Substitutions in a minibinder against a DUF6883 domain-containing protein

The target is a DUF6883 domain-containing protein from Betaproteobacteria.

Target sequence: MLLPNIERASIDVTKLTGYVLNSTHPEGRHKARVFLSALGVTAADGEWLANTILSSLWKSDALLQNDTNWGAIYRVDMEVVRGHRCAKVRTGWLCTDEMAKLVTCFVIGECNETT

Starting minibinder sequence: MSSSLKYFLEKLPEVFPNQAEEIKKRAIKAYENQSKKEMSEVIKLFIGESKDLKNVAFDIFFELQ

Predicted complex (target, then binder):
Amino acid sequence: MLLPNIERASIDVTKLTGYVLNSTHPEGRHKARVFLSALGVTAADGEWLANTILSSLWKSDALLQNDTNWGAIYRVDMEVVRGHRCAKVRTGWLCTDEMAKLVTCFVIGECNETT
Amino acid sequence: MSSSLKYFLEKLPEVFPNQAEEIKKRAIKAYENQSKKEMSEVIKLFIGESKDLKNVAFDIFFELQ
């Protein structure tokens, strides 16, 4: 199934550039290092990554992780391609009646990983 | 202990100085129980905050079973 409110899905690019892709953030740097090594993606590519993730939602399954009275947390795993590189990226989403917002994303493997 | 949990516990007093010990307890228990439901209750405390620790709390959530 597709992500709830997928038509209104949004990504705060500063969450990507300031945390997930920020090589100097005390905790986010661990994700940033893997994005760089797997896809050649850096903080300068924040808008590209956001647009790529939003486009990929339409061809990816959304899996409910927890449903609460303040929102539902979904996981959407997707393949991201940049040049000759390909990686599996896990994205996390908070969905309410009115919105779907990215809460995190990170590389989980290569596109051709074994079962 | 994961780096995300360690960082979360270390920085928590800067955000919630009066409630830090109770919130630490809840986060540790959620992690020990591998409970996304329990971690969601911790995340709920950050819904009105646009702080760095909310990002880390969601990272912890996605580490759990």

All structures and binding changes described here are computed predictions, not measurements.

Round 1 changes the binder's F to G at position 61, and the result is predicted to bind far more loosely than the starting design. F61, on helix 4, lies against the target's Q65, N66 and I73. Glycine has no side chain and keeps none of these contacts. The binder's F58 also loses target I73, and its F62 loses target Y74 and F106, which suggests that the ring helps seat its neighbors. The starting design remains the running best, the design on which the next substitution is made.

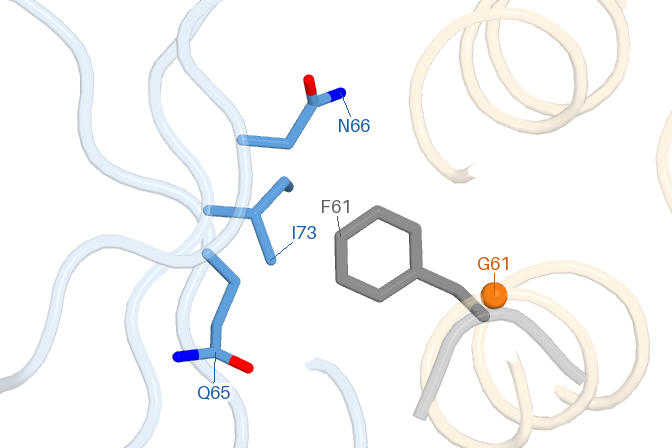
F to G at position 61, with the old side chain in gray, the new residue in orange and the target's Q65, N66 and I73 in blue. In every panel, a dashed line is a polar contact in that particular model; the text counts only contacts that most of the models share.

In round 2, with F to M at position 46, predicted binding is better. Neither residue at this helix 3 position makes steady contact with the target, and the only contact change is that the binder's F62 loses target Y74. The contacts do not explain the gain. M46 is carried forward.

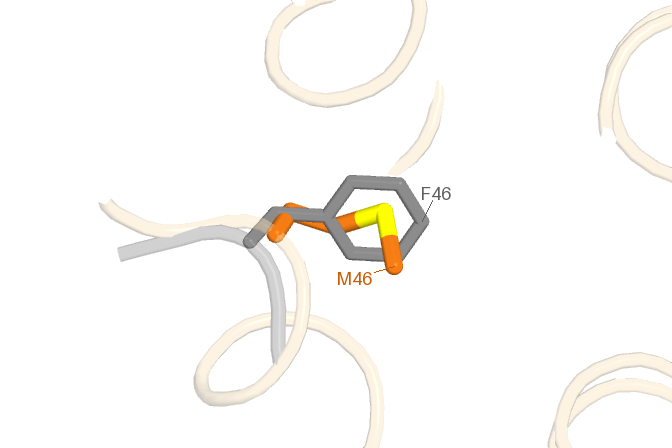
F to M at position 46, with no target residue near enough to be drawn.

Round 3 tries K to E at position 44, and predicted affinity is compromised. On helix 3, both lysine and glutamate rest against the target's W70, and the binder's F58 now reaches W70 too. With no contact lost, the cause may be the reversed charge, since the electron-rich face of a tryptophan generally suits a cation better than an anion. K44 stays.

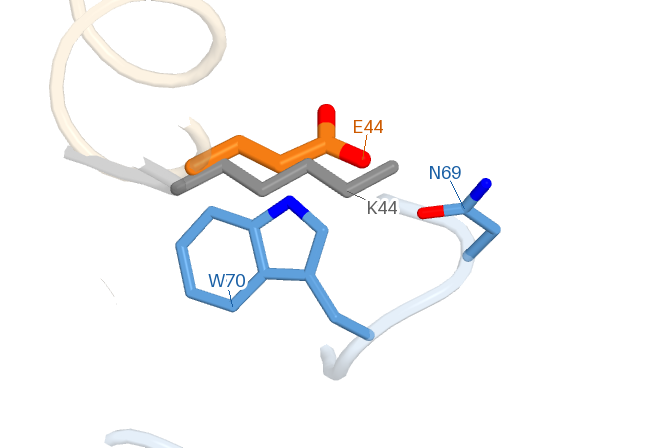
K to E at position 44, beside the target's N69 and W70.

In round 4, the predicted affinity conferred by F to M at position 62 trails that of the running best. F62, on helix 4, fits among the target's I73, R75, G92, T104 and F106, whereas methionine reaches only G92 and F106. Both side chains are hydrophobic, but a thin, flexible one apparently cannot fill this site as a broad ring does. F62 is kept.

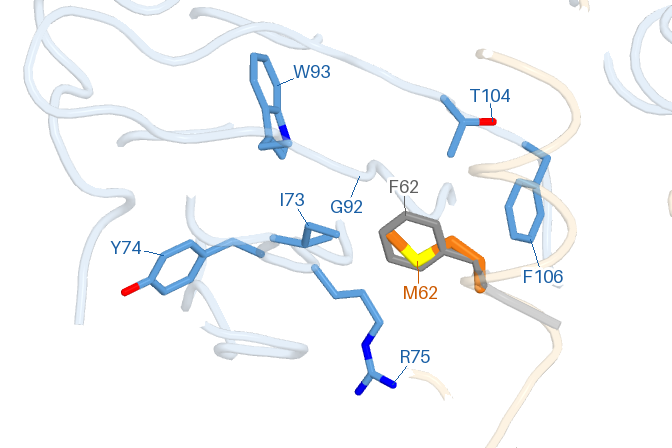
F to M at position 62, among target residues including I73, R75, G92, T104 and F106.

Round 5 substitutes I to R at position 47, giving a binder expected to be looser than the running best. From a loop, I47 leans on the target's W70, while arginine finds no steady partner. Arginine can stack on tryptophan in principle, but here a compact hydrophobic group seems the better match. The substitution is dropped.

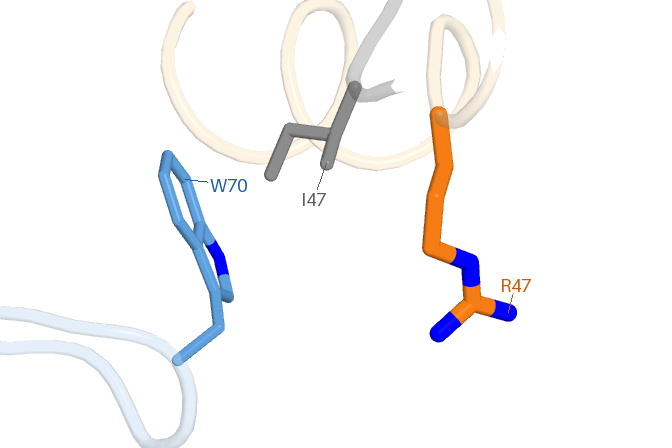
I to R at position 47, shown with the target's W70.

Under S to A at position 4, in round 6, modelled binding is better. S4, on helix 1, hydrogen bonds to the target's E27 through both its backbone and its side chain, and alanine keeps only the backbone bond. Losing a bond does not itself explain a gain. One possibility is that alanine's strong helix preference steadies the start of the helix and outweighs the lost hydroxyl. A4 joins M46 in the running best.

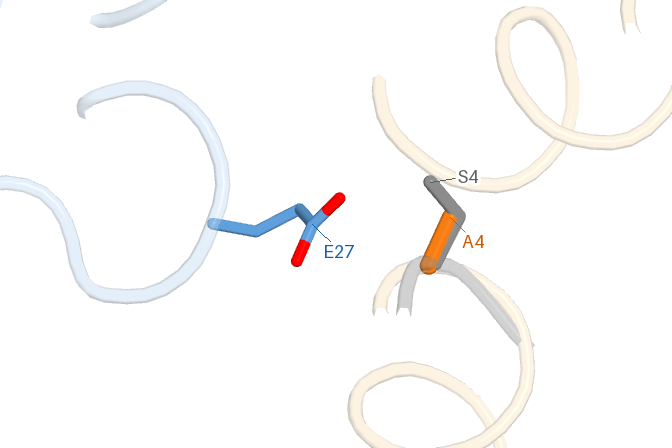
S to A at position 4, next to the target's E27.

Round 7 brings K to R at position 36, and computed affinity is severely compromised. K36, on helix 3, lies against the target's Q65, and arginine replaces that packing with a hydrogen bond. Its bulkier tip may fit less well, though the contacts hardly account for so large a drop. Keeping the charge does not make a substitution safe, and K36 stays.

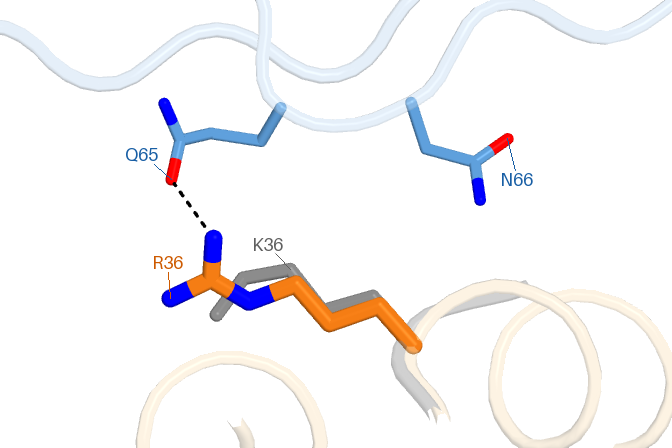
K to R at position 36, near the target's Q65 and N66.

In round 8, F to L at position 61 confers a predicted affinity far below that of the running best. Leucine retains the target's I73 but gives up Q65 and N66. Elsewhere, the binder's F62 picks up target Q65 and its I47 loses target W70. Together with the glycine result, this suggests that the position needs the reach and flat surface of a ring. F61 is retained.

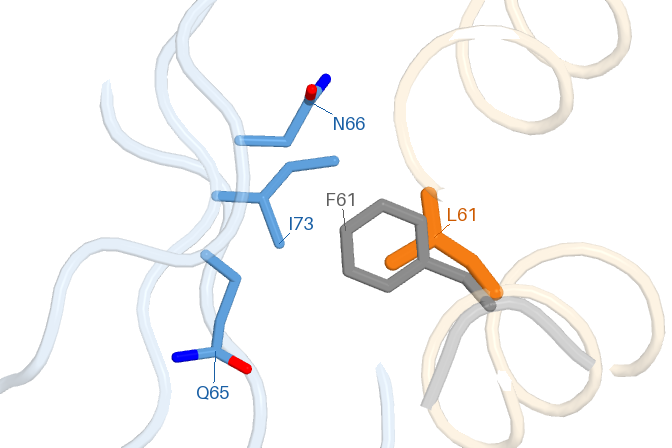
F to L at position 61, facing the target's Q65, N66 and I73.

Round 9 makes the substitution N to D at position 55, and the binder is predicted to be looser. In the running best, N55 on helix 4 hydrogen bonds to the target's K15 and rests on Y19. Aspartate touches both and trades the hydrogen bond for a salt bridge with K15. A charged group is costlier to pull out of water, and the new ion pair may not repay that cost. N55 stays.

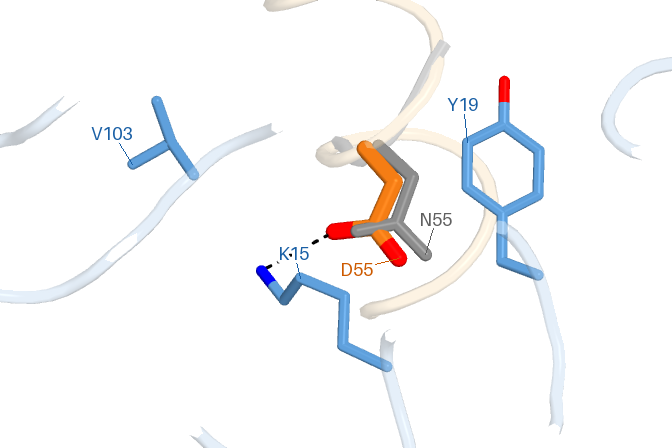
N to D at position 55, with the target's K15, Y19 and V103.

With F to Y at position 58, in round 10, predicted binding is worse. F58, on helix 4, sits against the target's I73 and V103, while tyrosine holds only V103. The added hydroxyl probably suits this nonpolar patch poorly and may shift the ring away from I73. The running best keeps F58.

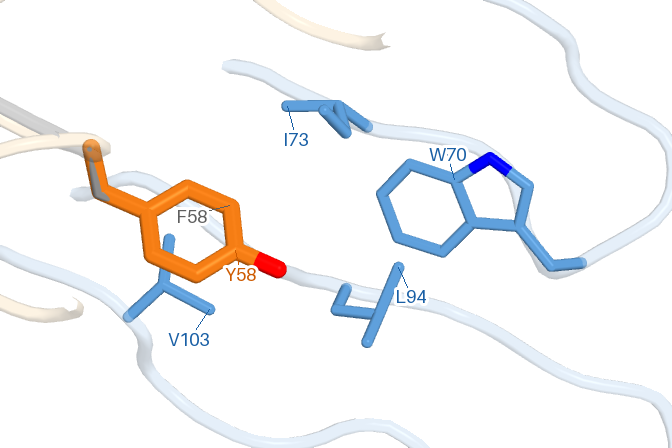
F to Y at position 58, among the target's W70, I73, L94 and V103.

Round 11 tests F to Y at position 61, and modelled affinity is reduced. Tyrosine keeps the contacts with the target's Q65, N66 and I73, consistent with a smaller penalty than glycine or leucine incurs. The contacts leave the remaining loss unexplained, although the hydroxyl may be awkward to accommodate. F61 again stays.

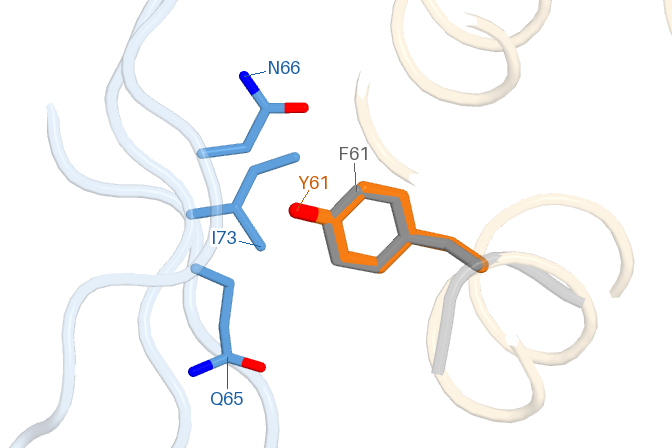
F to Y at position 61, alongside the target's Q65, N66 and I73.

In round 12, the affinity computed for S to A at position 40 falls short of the running best. S40, on helix 3, hydrogen bonds to the target's N66, whereas alanine only grazes N66, T68 and W70. The same exchange helps at position 4, but here the hydroxyl appears to be worth more than any gain in helix stability. S40 is kept.

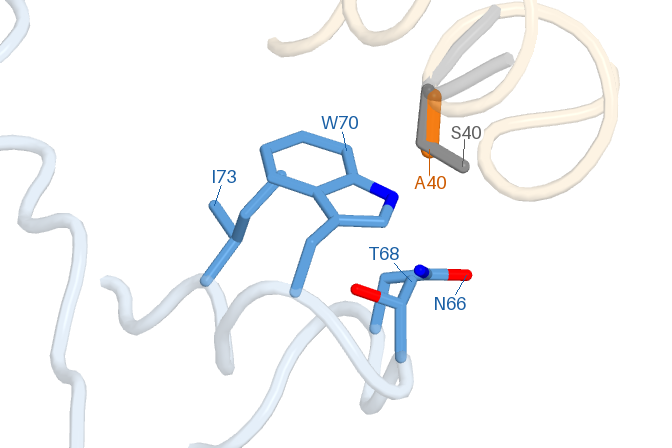
S to A at position 40, near the target's N66, T68, W70 and I73.

Round 13 changes D to A at position 59, and the binder is expected to be much looser than the running best. D59, on helix 4, hydrogen bonds to the target's Y19 and T104, presses against Y19 and forms a salt bridge with K31. Alanine merely brushes Y19 and K31, and the binder's N55 also loses its bond to target K15. The carboxylate appears to anchor a whole polar network, and it stays.

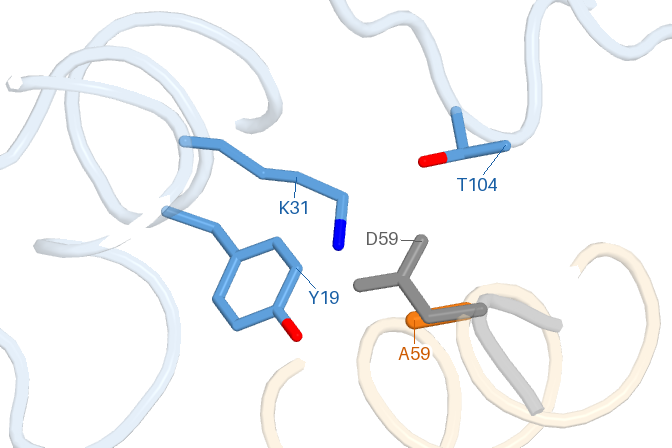
D to A at position 59, with the target's Y19, K31 and T104.

Under K to R at position 25, in round 14, computed binding is worse. This position is on helix 2, and neither side chain has a lasting contact with the target, so the contacts offer no explanation. K25 is retained.

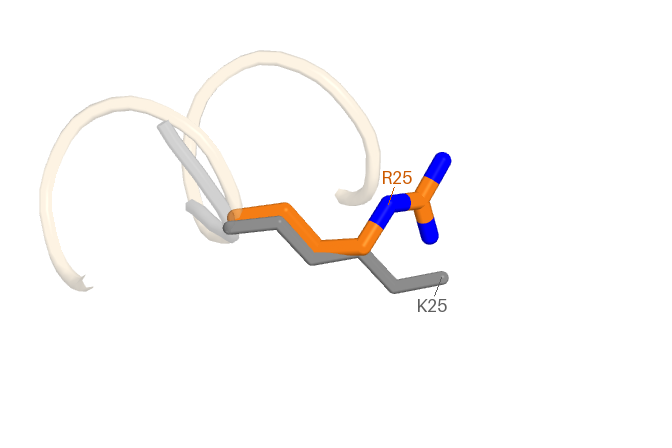
K to R at position 25, where no target residue is close enough to show.

Round 15 introduces V to W at position 56, and predicted affinity is badly compromised. V56, on helix 4, sits against the target's Y19, but tryptophan lies against H25 and E27 instead. The binder's Y7 loses target H25, and its D59 ends up near the like charge of target E27. The large ring seems to crowd the site and disturb neighboring interactions. V56 stays.

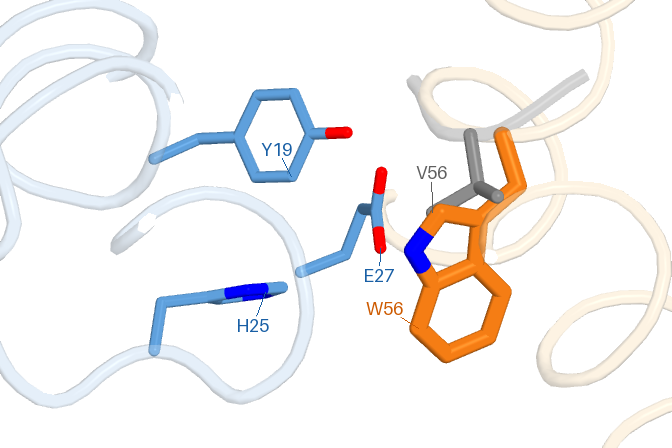
V to W at position 56, beside the target's Y19, H25 and E27.

In round 16, the predicted affinity conferred by A to Q at position 4 lags far behind that of the running best. Glutamine touches the target's E27 and hydrogen bonds to K31, but the backbone bond to E27 disappears. Serine and alanine both keep that bond, so a small residue may be what lets helix 1 approach closely. A4 is kept.

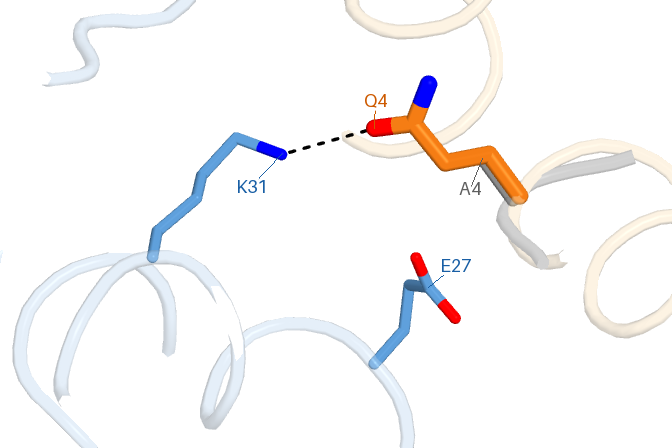
A to Q at position 4, with the target's E27 and K31.

Round 17 substitutes K to E at position 54, and the binder is predicted to be tighter than the running best. K54, on helix 4, has no steady partner on the target, whereas glutamate forms a salt bridge with the target's K101. Turning a like charge into a complementary one probably explains the gain, which comes even though the binder's I43 loses target W70. E54 is carried forward with A4 and M46.

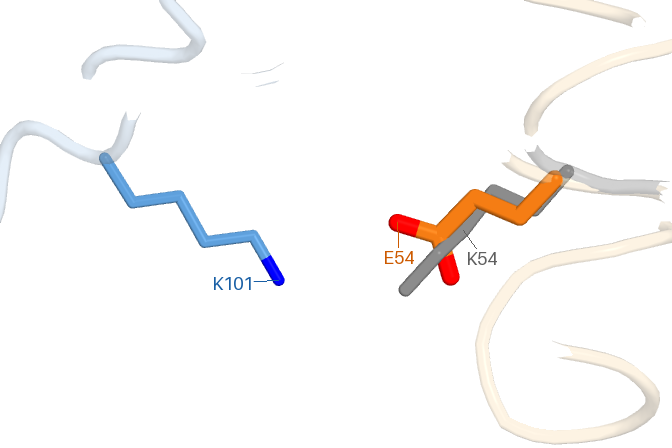
K to E at position 54, next to the target's K101.

With L to P at position 64, in round 18, predicted binding is essentially unaffected. In the loop at the binder's end, leucine makes no lasting contact and proline only skims the target's R90 and F106. The binder's F62 gains contact with target Y74 and V103 and a backbone hydrogen bond to R90, while its F58 loses target I73. These shifts may offset one another, and the substitution is not adopted.

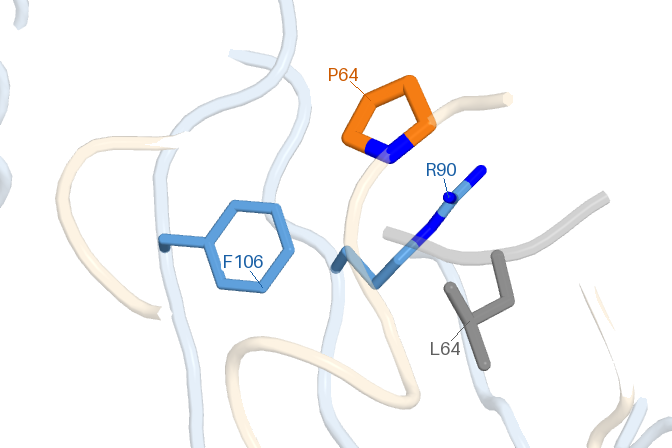
L to P at position 64, with the old binder laid onto the new pose near the target's R90 and F106.

The best design overall combines S to A at position 4, F to M at position 46 and K to E at position 54. It is predicted to bind far better than the starting design, and its interface is modelled with confidence.

Final sequence: MSSALKYFLEKLPEVFPNQAEEIKKRAIKAYENQSKKEMSEVIKLMIGESKDLENVAFDIFFELQ

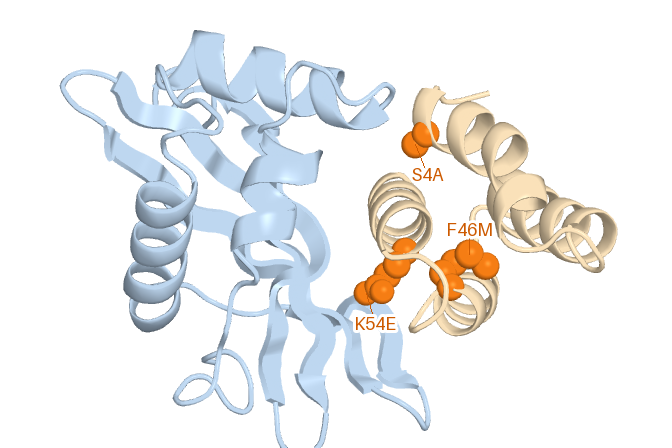
The whole final complex, with the target in pale blue, the binder in pale orange and the side chains that differ from the start as orange spheres.

The predictions favor an interface carried mainly by the binder's helix 4. They prefer phenylalanine at positions 58, 61 and 62, covering the target surface around I73, over every smaller or more polar replacement tried. They also favor aspartate at 59 for the target's Y19, K31 and T104, a compact valine at 56 against Y19, neutral asparagine at 55 beside K15, and glutamate at 54 opposite K101.

Beyond that helix, the predictions favor a small residue at binder position 4, preferably alanine, that preserves the backbone bond to target E27. Lysine at 36 and serine at 40 suit the target's Q65 and N66, while lysine at 44 and isoleucine at 47 suit its W70. Methionine at 46 and lysine at 25 are preferred without steady contact. The changes most worth avoiding, judged by predicted losses, are removing the ring at 61 or the carboxylate at 59, and adding bulk at 4, 36 or 56.